Designing a nanobody against a bacterial DUF4160 protein

The surface this nanobody covers on its target, a bacterial DUF4160 domain-containing protein, centres on a short hydrophobic strand. Around it lie proline-bearing loops, a helical face mixing charged and nonpolar side chains, and an acidic tail.

Target sequence: MPTVQQIPGPYRLYFYSFDCTEPPHVHVQRERMVCKFWLDPLMLCDNHGFTPHELRKIRHLIERYNDHIMEAWYEHCGETPDYD

Starting nanobody sequence: DVQLVESGGGLVQPGGSLRLSCAASGFSIGFSSAGWFRQAPGKEREFIGAISGYGGSTYYADSEQGRFTISRDNSKNTLYLQMNSLRPEDTAVYYCAKAIITYEDGRLSTNVDYWGQGTLVTVSS

In silico complex, binder last:
């Protein structure tokens, strides 16, 4: 489970190795709470345990570090930007 | 560093067409969402539309009337705005932006990371 490095705060952002068949997304964990966000557009997919207030904090975190997270996704999945 | 340079603005008659270009550097438009905004004299800057990095899907403001089309050419790292059936109220400075598209509660919003310098479009007889 690759972890996205250098994201400040109490959250672990990560990908599963089998996720590369789906559109870009990130899993976010703190303690026992886990959620999944689609990255482009940015949108909550699943939530287990986070409050709406904390989900808003997570969304803002993903917005702030979006380029880094997207780059990590493409590095993990071996994709390049869409070029013809 | 991220730069966005708009071009193609100018004077055009009502009913005319114009294509704006936005040359991006410091990031790939196939990687990141980018969009177009405009600011008419005395008004707040307003969202026109955006194109997502993944899949290249386009999104337009609810107020958009179908006269404008956003496209891109990833090989030239360039975003385009095709404007048709122009009206005097389309007179504005048009800005390209690197932005994040967010859906929350069925509502689209954008968070702009970097702005271009703008290109003036004047629609007048």
């Amino acid at each position: 489970m690759p972890t996205v490095q250098q994201i400040p705060g109490p959250y672990r952002l990560y990908f599963y190795s089998f996720d590369c068949t789906e559109p870009p997304h990130v899993h976010v964990q703190r303690e026992r709470m886990v959620c999944k966000f689609w990255l482009d557009p940015l949108m909550l997919c699943d939530n287990h345990g986070f409050t709406p207030h904390e989900l808003r904090k997570i969304r803002h975190l993903i917005e702030r570090y979006n380029d880094h997270i997207m780059e990590a996704w493409y590095e993990h999945c071996g994709e390049t930007p869409d070029y013809d | 560093d991220v730069q966005l340079v708009e071009s193609g603005g100018g004077l055009v008659q009502p009913g005319g067409s114009l294509r704006l270009s936005c040359a991006a550097s410091g990031f790939s438009i196939g990687f990141s969402s980018a969009g177009w905004f405009r600011q008419a004299p005395g008004k707040e800057r307003e969202f026109i539309g955006a194109i997502s990095g993944y899949g290249g899907s386009t999104y337009y403001a609810d107020s958009e009337q179908g006269r404008f089309t956003i496209s891109r050419d990833n090989s030239k790292n360039t975003l385009y705005l095709q404007m048709n059936s122009l009206r005097p109220e389309d007179t504005a400075v048009y800005y390209c932006a690197k932005a994040i598209i967010t859906y929350e509660d069925g509502r689209l919003s954008t968070n702009v990371d970097y702005w271009g310098q703008g290109t003036l479009v004047t629609v007048s007889s």

None of these designs has been made or tested, so every structure and binding effect is a computed prediction. Numbering runs sequentially along each chain, not by an antibody scheme.

At the start, all three binding loops touch the target. In CDR1, F31 rests on target Y74 and P81. In CDR2, Y54 lies against target P23, P24 and D40. In CDR3, I101 and Y103 form backbone hydrogen bonds with target L42.

1. For the F31→I design, predicted binding strength stays about the same. The phenylalanine touches target Y74 and P81, whereas the smaller isoleucine reaches only Y74. Neither the aromatic ring nor the P81 contact seems essential. The starting design remains the best so far.

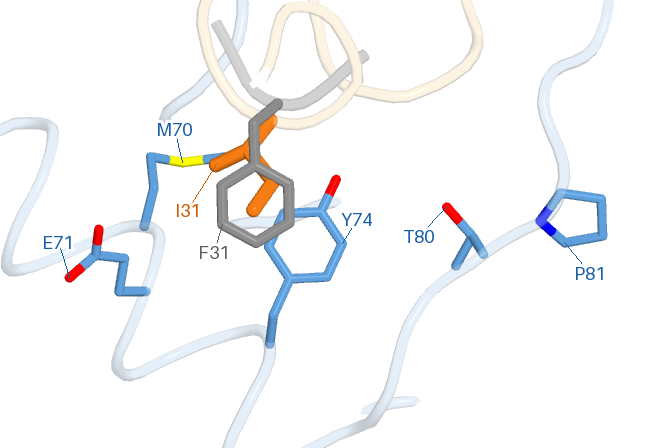
Binder edit F31→I beside target M70, E71, Y74, T80 and P81, with the old side chain gray, the new one orange and target residues blue. In every panel, a dashed line is a polar contact in that particular model; a bond that most other predictions lack is treated as absent in the text.

2. Modelled binding after I101→L is on par with that of the best design so far. Both isomers lie against target P41 and keep the backbone hydrogen bond with target L42, so the placement of the side chain's branch appears to matter little here. I101 stays.

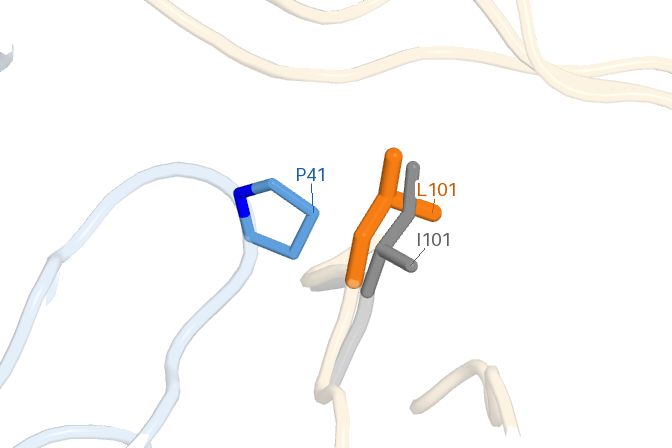
Binder edit I101→L beside target P41.

3. The predicted change for Y103→I is a large increase in binding. Like the tyrosine, the isoleucine touches target P41 and M43 and bonds to the backbone of target L42, so the contacts do not explain the gain. Possibly a compact, β-branched side chain fits this nonpolar patch better and favors the extended backbone needed to pair with a strand. The edit is carried forward.

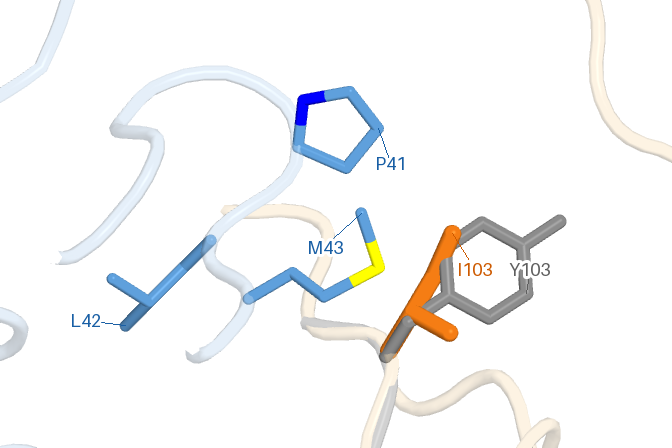
Binder edit Y103→I beside target P41, L42 and M43.

4. With F31→Y, computed binding holds steady against the best design so far. The phenylalanine, now touching target Y74, T80 and P81, gives way to a tyrosine that keeps only Y74 and whose hydroxyl brings no evident benefit. Elsewhere, binder Y54 gains contact with target T80, and binder I100 with target L42. The edit is set aside.

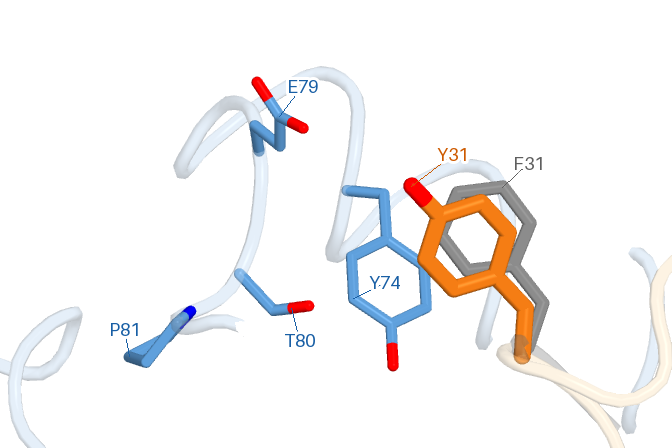
Binder edit F31→Y beside target Y74, E79, T80 and P81.

5. If the binder takes S28→D + G53→S, its complex is expected to form less readily. Position 28 in CDR1 only grazes target P81 before and after. S53 in CDR2 keeps the backbone hydrogen bond to target D40 and adds one from its side chain, while binder I100 gains contact with target L42. These contacts do not account for the loss. The loop may need glycine's flexibility, or the aspartate may be unwelcome near the acidic tail. Neither edit is kept.

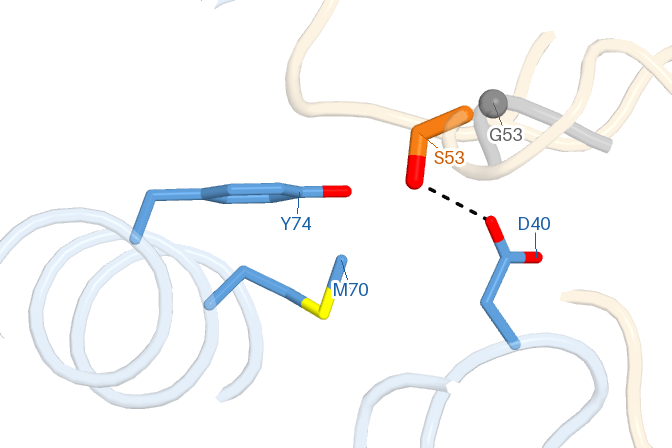
Binder edit G53→S beside target D40, M70 and Y74.

6. On trying G30→R + F31→I, binding rises in the model. G30 skims target P81, while R30 skims target E79 and T80. I31 keeps target Y74 but gives up T80 and P81. New contacts also appear: binder Y54 hydrogen-bonds to target Y83, framework R72 meets target D84, and binder I100 meets target L42. Because F31→I alone changes little in the starting design, a positive charge near the acidic tail is a plausible contributor, though G30→R is not tested alone. Both edits are carried forward.

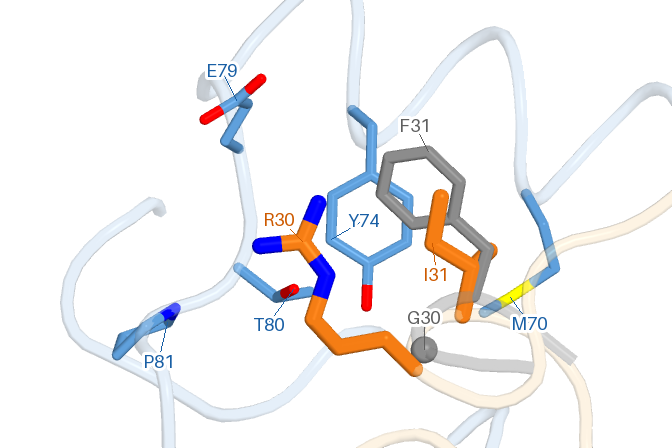
Binder edits G30→R + F31→I beside target M70, Y74, E79, T80 and P81.

7. For the S32→K + E104→Y design, predicted binding strength is about unchanged. S32 in CDR1 hardly reaches target D67, whereas lysine forms a salt bridge with it, hydrogen-bonds to target N66 and lies against target M70. In CDR3, Y104 still touches target R59 but lacks the glutamate's salt bridge. Binder R30 gains contact with target D82, while binder N74 and I100 lose their packing against target D84 and L42, respectively. Gains and losses may cancel, and neither edit is kept.

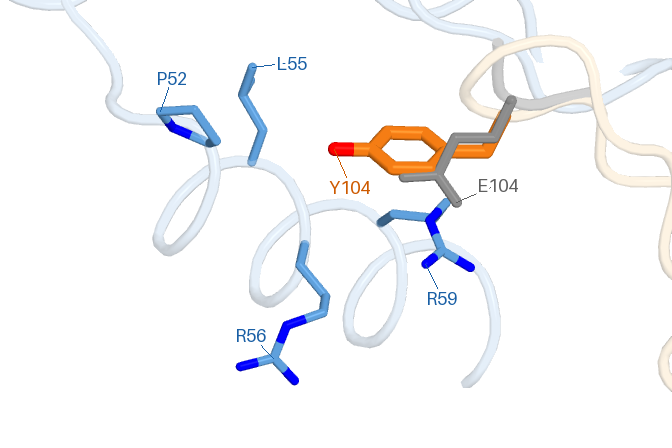
Binder edit E104→Y beside target P52, L55, R56 and R59.

8. Modelled binding after Y59→P is worse than that of the best design so far. This CDR2 tyrosine covers target P41, while proline makes no lasting contact. Binder Y54 also loses its packing against target D40 and its bond to Y83, and binder N74 its packing against target D84, although binder S32 gains a hydrogen bond to target D67. Proline probably both uncovers P41 and disturbs the nearby backbone. Y59 stays.

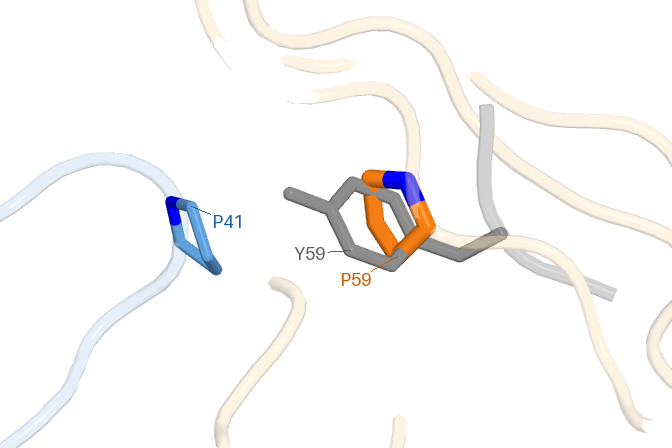
Binder edit Y59→P beside target P41.

9. The predicted change for Y54→G + I101→L is a large decrease in binding. Y54 nestles against target P23, P24, D40 and Y83, whereas glycine offers only backbone hydrogen bonds, to target D40, Y74 and T80. Binder R72 and N74 also let go of target D84. New links from binder R30 to target E79 and from binder S32 to target D67 do not compensate. L101 keeps the isoleucine's contacts and is neutral alone in design 2, so the missing ring is the likely cause. Both edits are dropped.

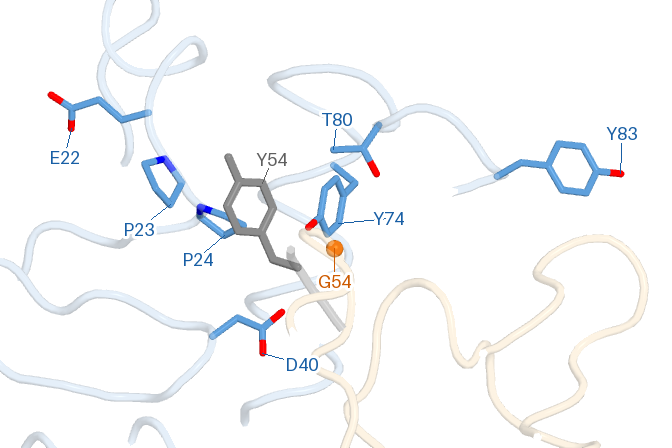
Binder edit Y54→G beside target E22, P23, P24, D40, Y74, T80 and Y83.

10. With I100→T, computed binding deteriorates against the best design so far. This CDR3 isoleucine spans target L42 on the strand and E63 and N66 on the helical face. Threonine retains only L42, and seems too short and polar to fill that space. A hydrogen bond gained between binder S32 and target D67 does not make up for it. I100 stays.

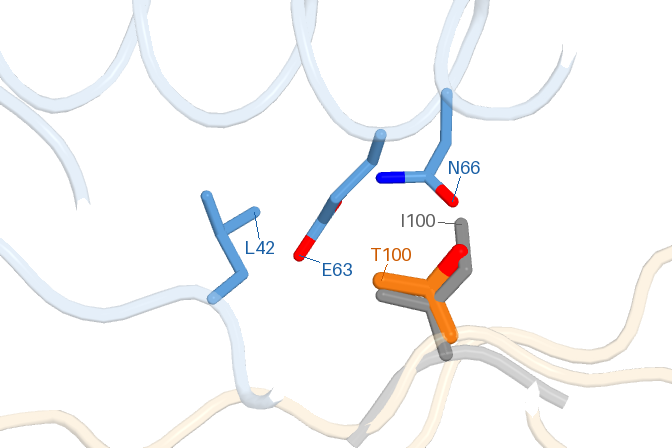
Binder edit I100→T beside target L42, E63 and N66.

11. If the binder takes S32→Y, its complex is expected to form more readily. Where serine only brushes target D67, tyrosine lies across both D67 and M70. The broad ring probably buries helical surface that serine leaves open, and methionine is a good partner for aromatic side chains. The edit is carried forward.

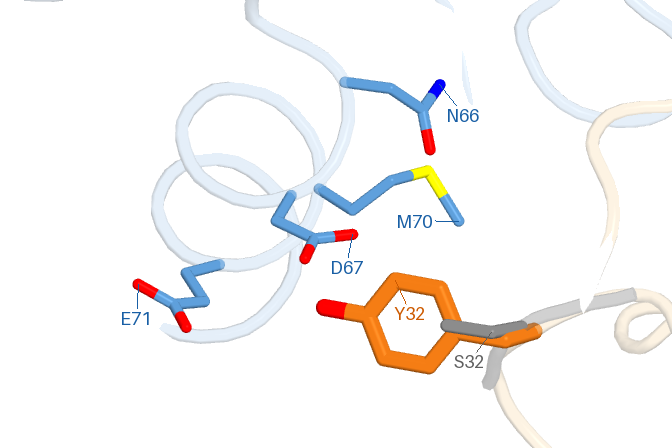
Binder edit S32→Y beside target N66, D67, M70 and E71.

12. On trying Y54→L, binding drops sharply in the model. The tyrosine here rests against target P23, P24, D40 and T80. Leucine keeps the backbone hydrogen bond to D40, but its side chain reaches only P24. Together with design 9, this suggests that the site needs a large, flat ring, which stacks well against prolines, and that hydrophobicity alone is insufficient. Y54 stays.

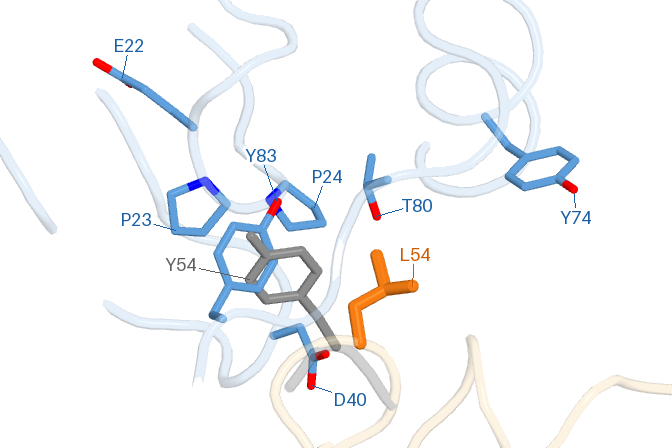
Binder edit Y54→L beside target E22, P23, P24, D40, Y74, T80 and Y83.

13. For the S57→R design, predicted binding strength persists at about the same level. Neither residue at this CDR2 position makes stable contact with the target. An added positive charge apparently does little without a partner nearby, and the edit is not kept.

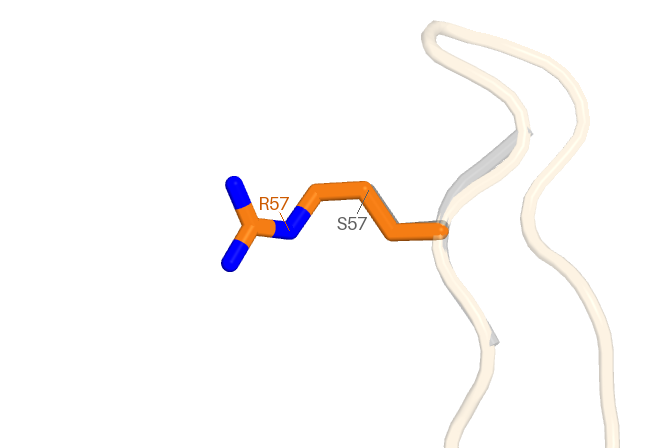
Binder edit S57→R, with no target residue close enough to be drawn.

14. Modelled binding after Y32→F roughly matches that of the best design so far. Phenylalanine covers target D67 and M70 just as tyrosine does, which implies that the benefit at this position comes from the ring rather than the hydroxyl. Y32 stays.

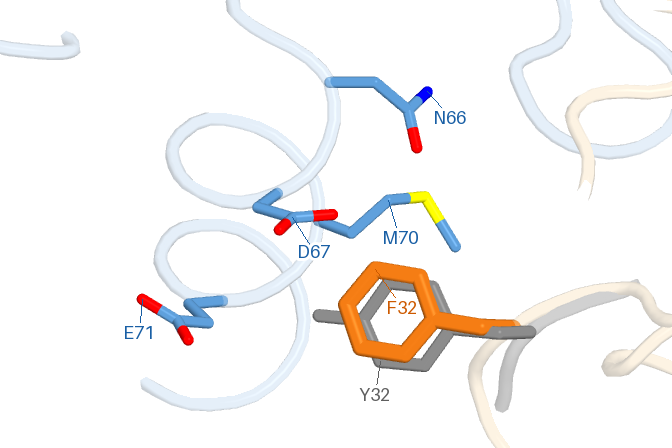
Binder edit Y32→F beside target N66, D67, M70 and E71.

15. The predicted change for R30→P is a decrease in binding. The arginine makes only glancing contact with target D82, and proline has no consistent partner. So light a contact hardly explains the loss. The edit may remove a longer-range attraction to the acidic tail, or proline may restrict the shape of CDR1. R30 stays.

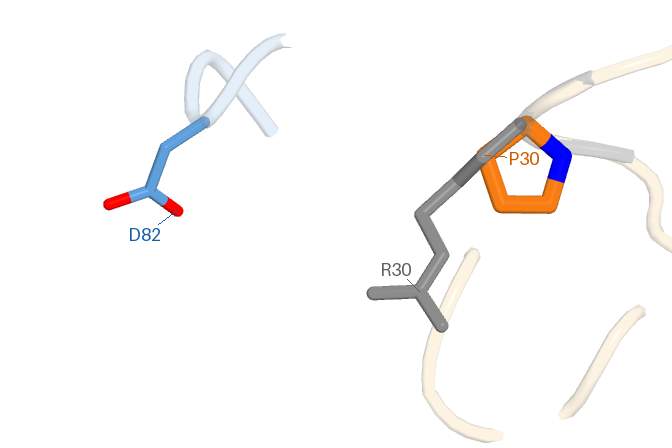
Binder edit R30→P beside target D82.

16. With I101→R + T102→F, computed binding deteriorates greatly against the best design so far. Beforehand, I101 lies on target P41 and pairs with the L42 backbone, while T102 touches target L42 and R59 and hydrogen-bonds to E63. The edited binder cannot be placed reliably, so its contacts are unknown. A charge on a nonpolar patch or a bulky ring in threonine's place could each disrupt the strand pairing. Both edits are dropped.

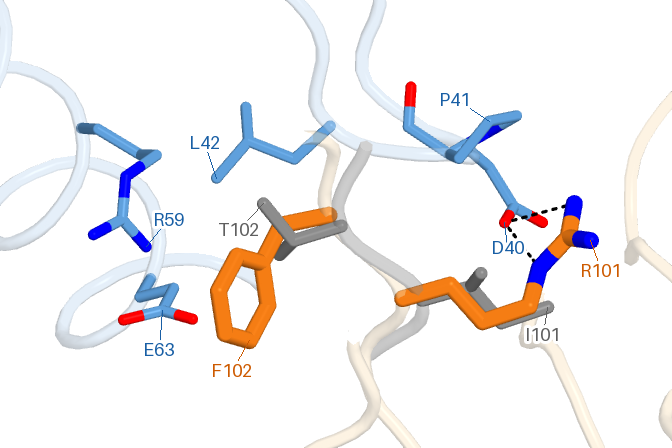
Binder edits I101→R + T102→F with target D40, P41, L42, R59 and E63.

17. If the binder takes D113→Y, its complex is expected to form about as readily as before. This CDR3 aspartate sits near the like charge of target D67. Tyrosine removes that pairing and hydrogen-bonds to the backbone of target E63, yet brings no clear gain. The repulsion may already be mild, perhaps because binder K98 forms a salt bridge with D67. D113 stays.

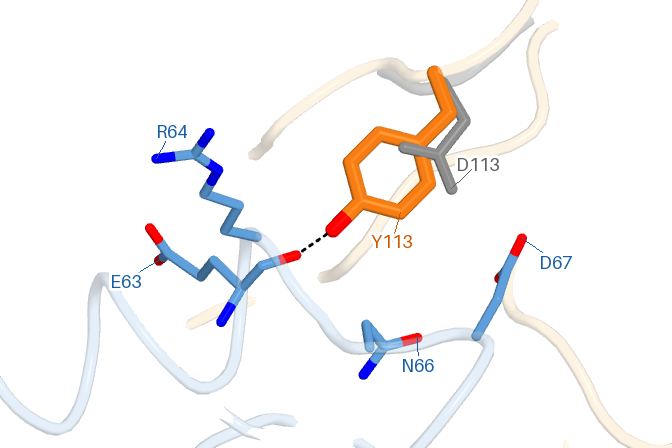
Binder edit D113→Y beside target E63, R64, N66 and D67.

The best design overall is design 11, which carries G30→R + F31→I + S32→Y + Y103→I. It is predicted to bind far better than the start, and its interface is modelled with confidence.

Final nanobody sequence: DVQLVESGGGLVQPGGSLRLSCAASGFSIRIYSAGWFRQAPGKEREFIGAISGYGGSTYYADSEQGRFTISRDNSKNTLYLQMNSLRPEDTAVYYCAKAIITIEDGRLSTNVDYWGQGTLVTVSS

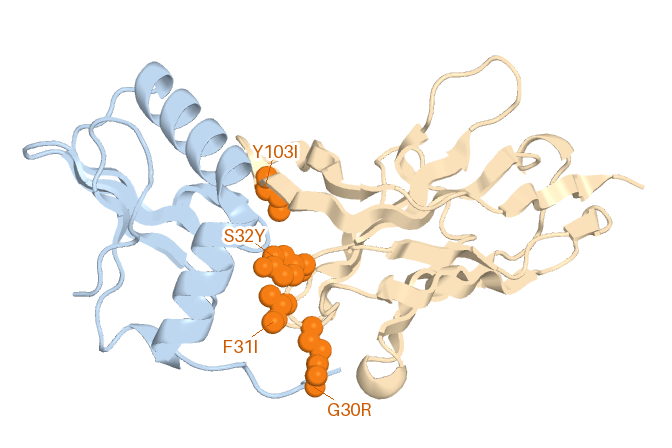
The whole final complex, with the target pale blue, the binder pale orange and the side chains that differ from the start as orange spheres.

The predictions favor a CDR3 that pairs its backbone with target L42 and lines that strand with compact, mostly nonpolar side chains. Isoleucine does far better than tyrosine at binder position 103 and better than threonine at 100, while 101 accepts isoleucine or leucine. Binder T102 bonds to target E63, and binder K98 and E104 form salt bridges with target D67 and R59, though none of these is edited alone.

On either side, the predictions favor aromatic rings: binder Y54 against target P23 and P24, Y59 against target P41, and tyrosine or phenylalanine at 32 against target D67 and M70. Binder position 31 tolerates phenylalanine, tyrosine or isoleucine against target Y74, and arginine at 30, paired with I31, is favored near the acidic tail.

The edits to avoid, by the same predictions, are those that remove the ring at binder position 54, put proline at 30 or 59, or combine R101 with F102 or D28 with S53. An extra hydrogen bond or charge is no guarantee of improvement on this surface, where side-chain fit appears to matter more.